# Side-chain preferences of a minibinder against SdhE

The surface covered by the binder combines a hydrophobic patch on the target's helices, a rim of charged side chains, and two loops with exposed backbone. It belongs to the FAD assembly factor SdhE from Alphaproteobacteria, and the 65-residue minibinder lays two helices across it. All structures and binding outcomes here are computational estimates, and none has been measured.

Target sequence: MDATDDDLELRRKKLLYRSHYTGTKETDILLTRFAERNLPTFDARQLDLYEAILHAGDPEILAWVVGRKPIPPEYDNEVSRMLVRFNFAQPGS

Starting binder sequence: SSKAERLRRIYTQLNLIKENFKEYKKDIKKASKKEQKKYKKNDEEFLKFLIRKIKEGIKEVEAEN

Structure prediction before any mutation:
């Protein structure tokens, strides 16, 4: 999918906003920190993958990050793997 | 597919987060006062939350027989 720089930046802002309103306080923190660090450099395909991950829902996303469930095949991609390996305690987070 | 596989997955995440927390604490200890302002209390509390949730998961899996 091909997008201009302005369209891409708008998508990043929208997805960052949605990351703040996913449900629980803890999952909002998780997703907000991931989005703040990573969305600025995501291309259109990576943004598509992230948007799909948000549709899986908070309980499932947290379960993947803490290791209680494997990432299901339909959600297993470069972005979901980045999410479960993300260092949430880096300075500036 | 087994209890052992589930525990390996959970311990993998626990080790990753514990190593990050160890490095985080070392970085704070060595940091200047300016750099210490970049380390937010919320980050430490959030990592403790993740560690707690993982440990709860281990107890749940170990309790299954």
């Amino acid at each position: 999918m091909d997008a201009t720089d302005d369209d891409l930046e708008l998508r990043r802002k929208k997805l960052l906003y949605r990351s703040h309103y996913t449900g629980t306080k803890e999952t909002d923190i998780l997703l907000t920190r991931f989005a703040e660090r990573n969305l600025p450099t995501f291309d259109a395909r990576q943004l598509d993958l992230y948007e799909a991950i948000l549709h899986a829902g908070d309980p499932e996303i947290l379960a993947w990050v803490v290791g209680r469930k494997p990432i299901p095949p339909e959600y297993d991609n470069e972005v979901s793997r980045m999410l479960v390996r993300f260092n949430f305690a880096q300075p500036g987070s | 597919s087994s209890k052992a596989e589930r525990l390996r997955r959970i311990y993998t995440q626990l080790n990753l987060i514990k190593e990050n927390f160890k490095e985080y604490k070392k970085d704070i200890k060595k940091a200047s006062k300016k750099e210490q302002k970049k380390y937010k209390k919320n980050d430490e509390e959030f990592l403790k939350f993740l560690i707690r949730k993982i440990k709860e998961g281990i107890k749940e899996v170990e309790a299954e027989n």

Binder helix 1 follows the target loops at G67–P70 and F86–A89, while helix 2 crosses target E26, I29, L30, R33 and L62. Mutations always refer to the binder. Each mutant is built on and compared with the running best, initially the starting design.

## The helical patch and the F86–A89 loop

F46L greatly improves predicted binding. On helix 2, phenylalanine rests against target I29, L30 and F88; leucine keeps these partners and also reaches E26. A compact aliphatic side chain probably fits this patch better than a broad, rigid ring. This mutant becomes the running best.

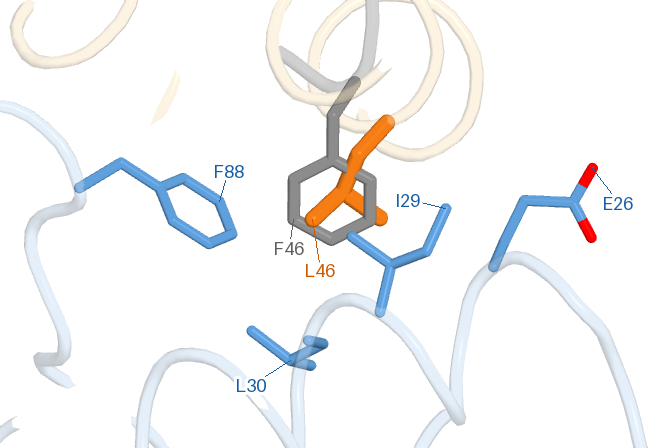
F46L beside target E26, I29, L30 and F88, with the old side chain gray, the new one orange and target residues blue. Throughout, dashed lines are the polar contacts of just the one model drawn; the text follows the consensus of the predictions, so the two can differ.

With N20Y, predicted binding is much weaker. The helix 1 asparagine hydrogen-bonds to target N87, whereas the tyrosine mutant cannot be placed reliably on the target. The ring may be too large for a site so close to the loop.

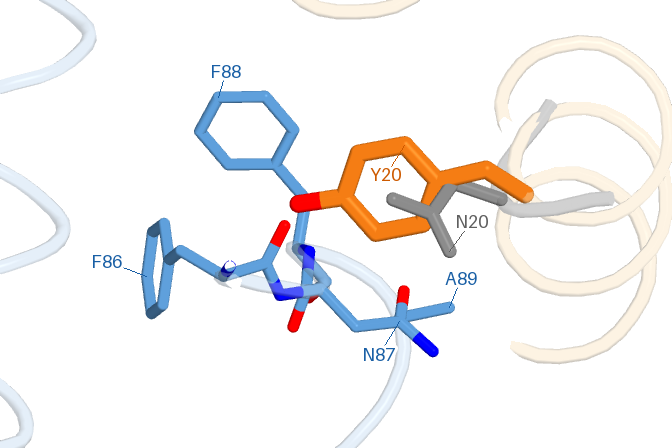
N20Y laid onto the earlier design's pose, near target F86, N87, F88 and A89.

F49K is expected to hurt severely. The helix 2 phenylalanine lies against target E26 and L62, and with lysine no dependable complex emerges. Although lysine could in principle pair with E26, nonpolar cover for L62 seems to matter more.

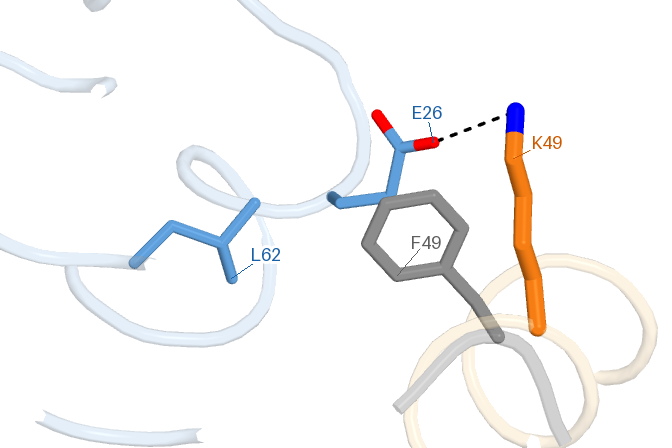
F49K with target E26 and L62.

The combination N20Y, Y24W and K53L underperforms by a wide margin in silico. In the running best, binder N20 bonds to target N87, binder Y24 grazes target A89, and binder K53 brushes target V66 and R68. The mutant's placement is uncertain. N20Y could account for the loss alone, so the other mutations cannot be judged.

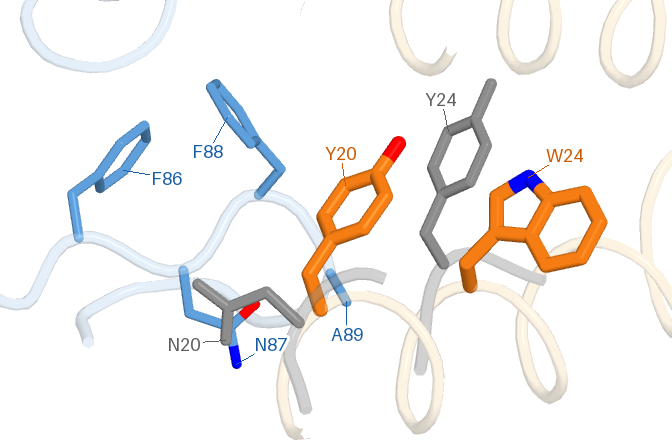
N20Y and Y24W laid onto the earlier design's pose, along target F86–A89.

L46M reduces predicted binding. Methionine retains target I29, L30 and F88 but loses E26. Elsewhere, binder R9 loses its hydrogen bond to the target G67 backbone, while binder Y24 and Y39 gain contact with target P91 and R33, respectively. The longer, unbranched chain may seat the binder slightly differently, and leucine is retained.

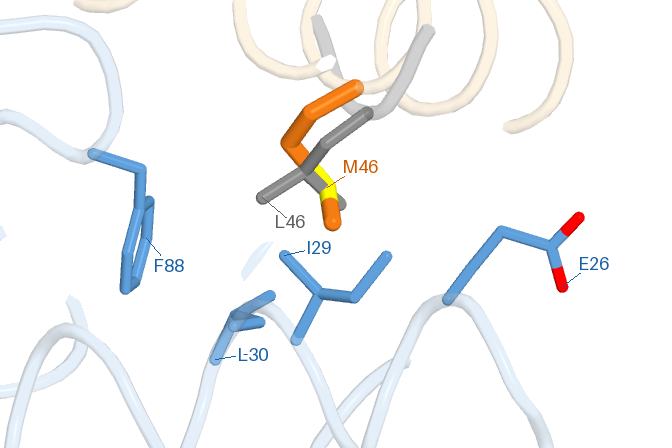
L46M among target E26, I29, L30 and F88.

## The surface around target V65 and V66

Together, I10E, Q13F and F49Y make predicted binding far weaker. Beforehand, binder I10 meets target G67, binder F49 covers target E26 and L62, and binder Q13 lies on target V66 while hydrogen-bonding to the backbone of V65 and V84. Phenylalanine cannot form those bonds, but the mutant has no well-defined binding mode and the cause is not isolated.

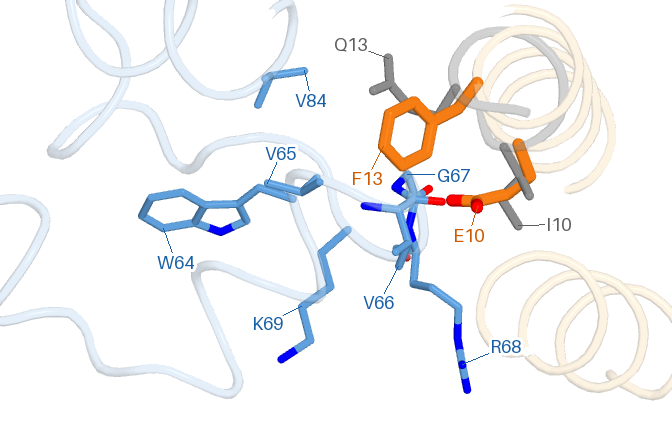
Q13F and I10E laid onto the earlier design's pose, with target W64–K69 and V84.

A mutant carrying Q13F, N20Y and K53L is predicted to bind much more weakly. Aromatic rings replace the helix 1 amides that bond to target V65, V84 and N87, and leucine replaces a peripheral lysine. No trustworthy arrangement results. Lost hydrogen bonds and added bulk are both plausible causes.

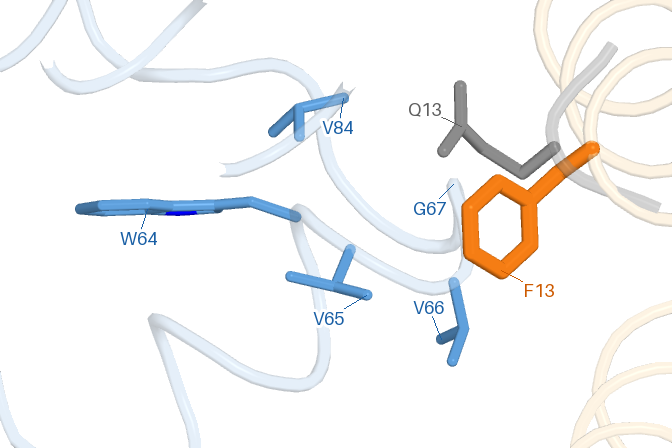
Q13F laid onto the earlier design's pose, near target W64–G67 and V84.

For Q13I, K53N and G57W, predicted binding is sharply reduced. Isoleucine gives up glutamine's backbone bonds and contacts target L30, V65, V66 and F88. Tryptophan spreads over target V66–R68, where glycine only skimmed R68, and position 53 stays marginal. The binder sits differently, and its new nonpolar contacts apparently fail to compensate for the original arrangement.

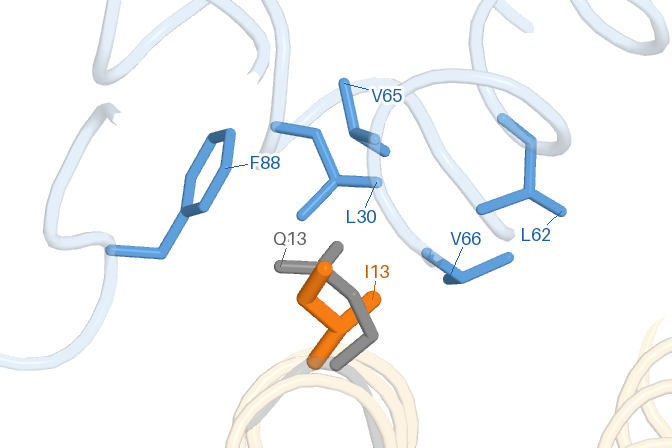
Q13I with target L30, L62, V65, V66 and F88, the old binder laid onto the new pose.

## The central contacts and their rim

D43G, L46V and G57S leave predicted binding essentially unchanged. Glycine removes the salt bridge to target R33, valine touches target R33 and F88 while leaving E26, I29 and L30, and serine settles against target R68. Binder N20 and D27 gain hydrogen bonds to target N87 and Q90, respectively, and binder L50 reaches target L30. Gains may offset losses here, and the mutations are not carried forward.

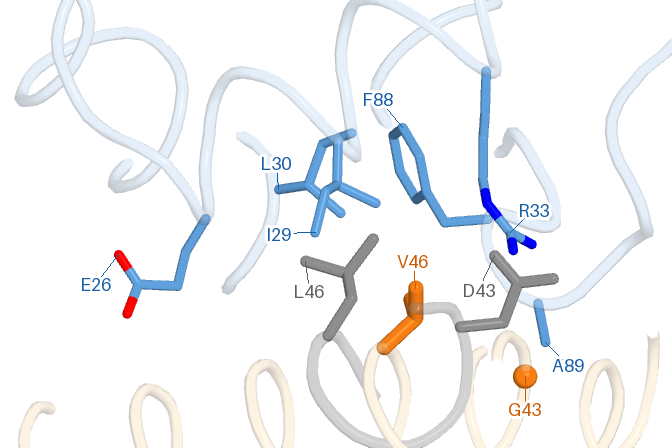
L46V and D43G with target E26, I29, L30, R33, F88 and A89.

Q13A underperforms in silico. Alanine still touches target V66 but cannot bond to the backbone of V65 and V84, and the bond from binder R9 to target G67 also disappears. This single mutation suggests that glutamine's amide helps hold helix 1 in register by satisfying exposed backbone groups.

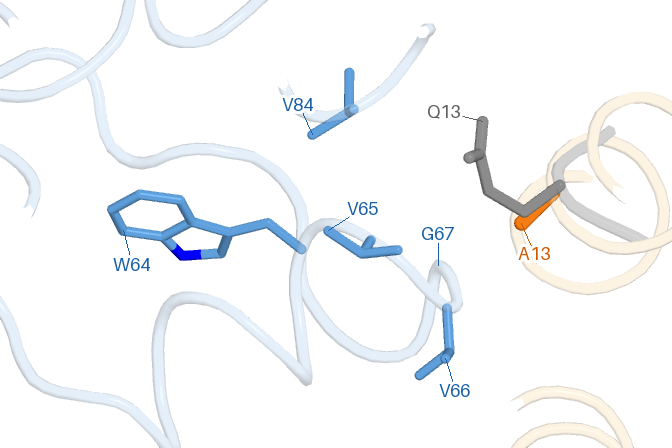
Q13A beside target W64–G67 and V84.

Predicted binding is far weaker with L46M, L50V and I54V. In the running best, binder L46 fills the hydrophobic patch, binder L50 lightly meets target L62, V65 and V66, and binder I54 rests on target V66. The mutant's position is unresolved. Shortening two side chains may thin the nonpolar face of helix 2, compounding the cost of L46M.

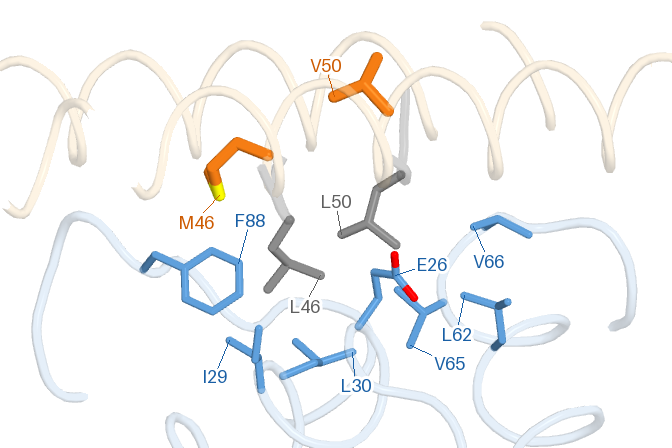
L46M and L50V laid onto the earlier design's pose, with target residues including I29, L30, L62, V65 and F88.

D27E makes no appreciable difference to predicted binding. The helix 1 aspartate has no consistent target partner, and the longer glutamate only just reaches target Q90. Both probably remain largely in solvent, and aspartate stays.

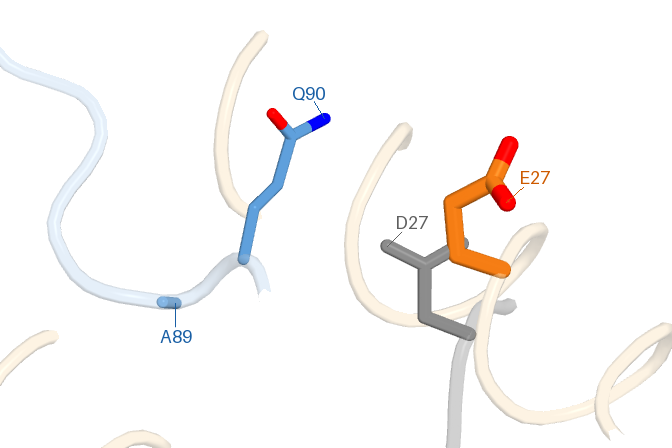
D27E near target A89 and Q90.

L46R is expected to hurt greatly. Leucine nestles among target E26, I29, L30 and F88, whereas arginine yields no credible docked structure. Burying a long, charged side chain in this mostly nonpolar site is probably costly, particularly near target R33.

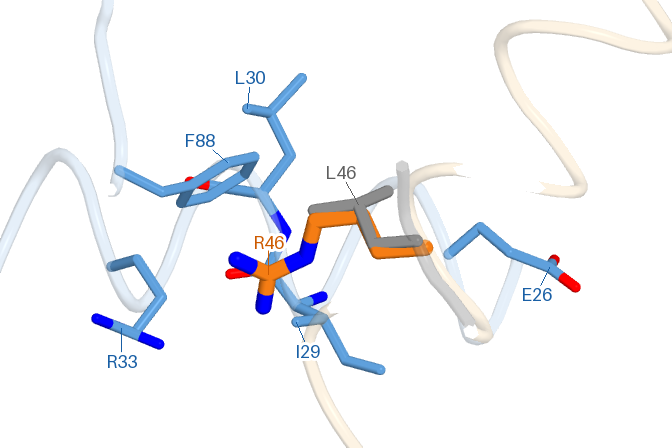
L46R laid onto the earlier design's pose, among target E26, I29, L30, R33 and F88.

## The G67–P70 loop and the R33 edge

I10L improves predicted binding. On helix 1, isoleucine contacts target G67, while leucine extends to R68 as well. Moving the branch point away from the backbone may let the side chain cover more of the loop. The running best now carries F46L and I10L.

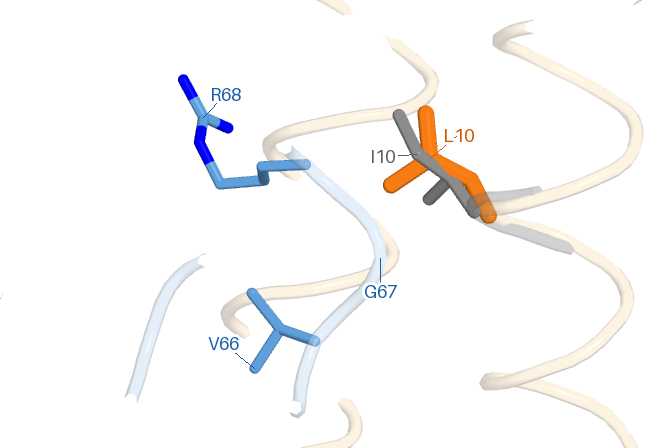
I10L against target V66, G67 and R68.

With N42A, predicted binding is about the same. The helix 2 asparagine makes no lasting target contact, and alanine merely grazes target I29. Binder D43, L50 and K53 gain contacts with target R33, V65 and R68, respectively, but these bring no evident benefit. The running best is kept.

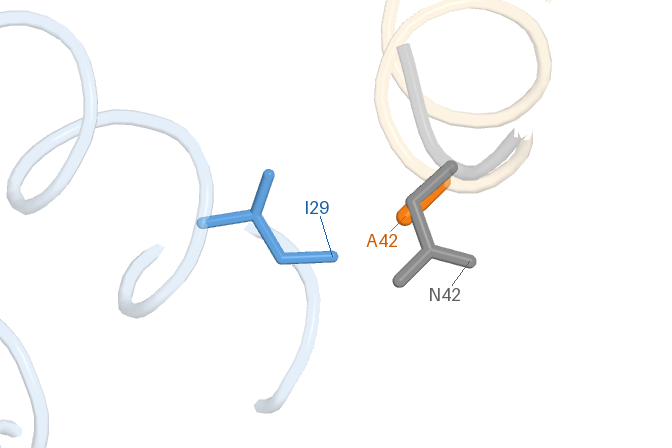
N42A near target I29.

The mutant combining L10W, K40Q and N42A is predicted to bind more tightly. Tryptophan keeps target G67 and R68 and adds V66, plausibly because a flat ring can lie close to a glycine-containing loop. Glutamine at position 40 has no steady partner but removes a positive charge near target R33, and alanine again skims target I29.

Binder R9 gains a hydrogen bond to the backbone of target R68, and binder N20 to that of target F86 and F88. Binder Y39 and L47 lose contact with target P91 and A89, respectively. Since N42A alone is neutral, broader loop coverage or reduced repulsion is the likelier explanation, though the two are not separated. All three mutations are carried forward.

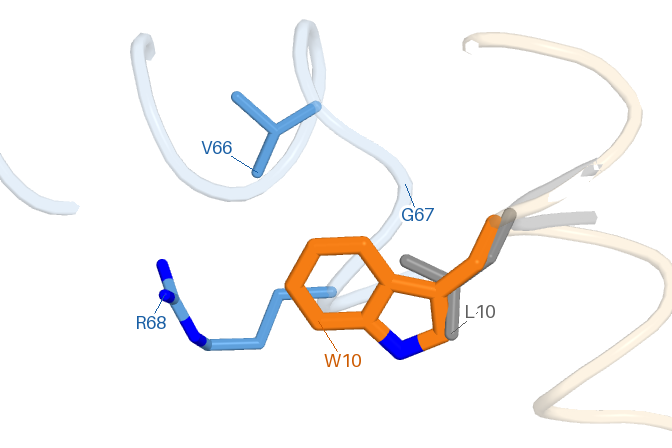
L10W against target V66, G67 and R68.

## The interface as a whole

The best design overall differs from the start by I10W, K40Q, N42A and F46L. Its predicted binding is much stronger, and its interface is modelled with confidence.

Final binder sequence: SSKAERLRRWYTQLNLIKENFKEYKKDIKKASKKEQKKYQKADEELLKFLIRKIKEGIKEVEAEN

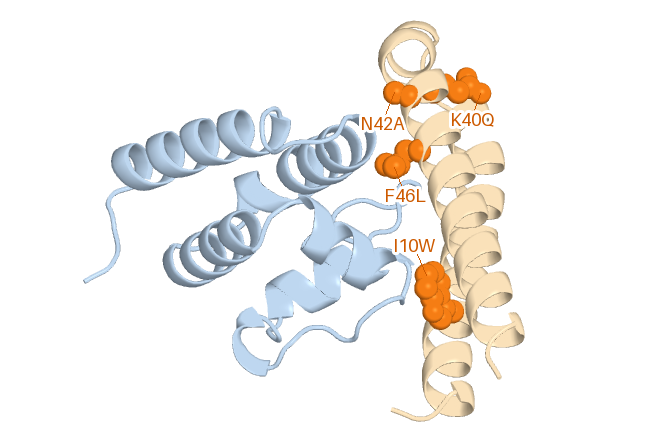
The whole final complex, with the target pale blue, the binder pale orange and side chains that differ from the start as orange spheres.

On binder helix 2, the predictions favor a nonpolar face. Position 46 prefers leucine against target I29, L30 and F88. Phenylalanine, methionine and arginine all rank lower, and valine is tolerated in the one combination tested. Position 49 favors phenylalanine over lysine beside target L62. Binder L50 and I54 cover target V65 and V66, although the evidence against shortening them comes only from a combined mutant.

On helix 1, the predictions favor a large hydrophobic residue at position 10, either leucine or, alongside K40Q and N42A, tryptophan. They also favor amides at positions 13 and 20 that hydrogen-bond to the target backbone. Rim positions 27 and 42 accept the changes tested, and a neutral residue at 40 may suit nearby target R33. The changes to avoid, on these predictions, are positive charge at binder positions 46 and 49, loss of the glutamine at 13, and a bulky ring at 20.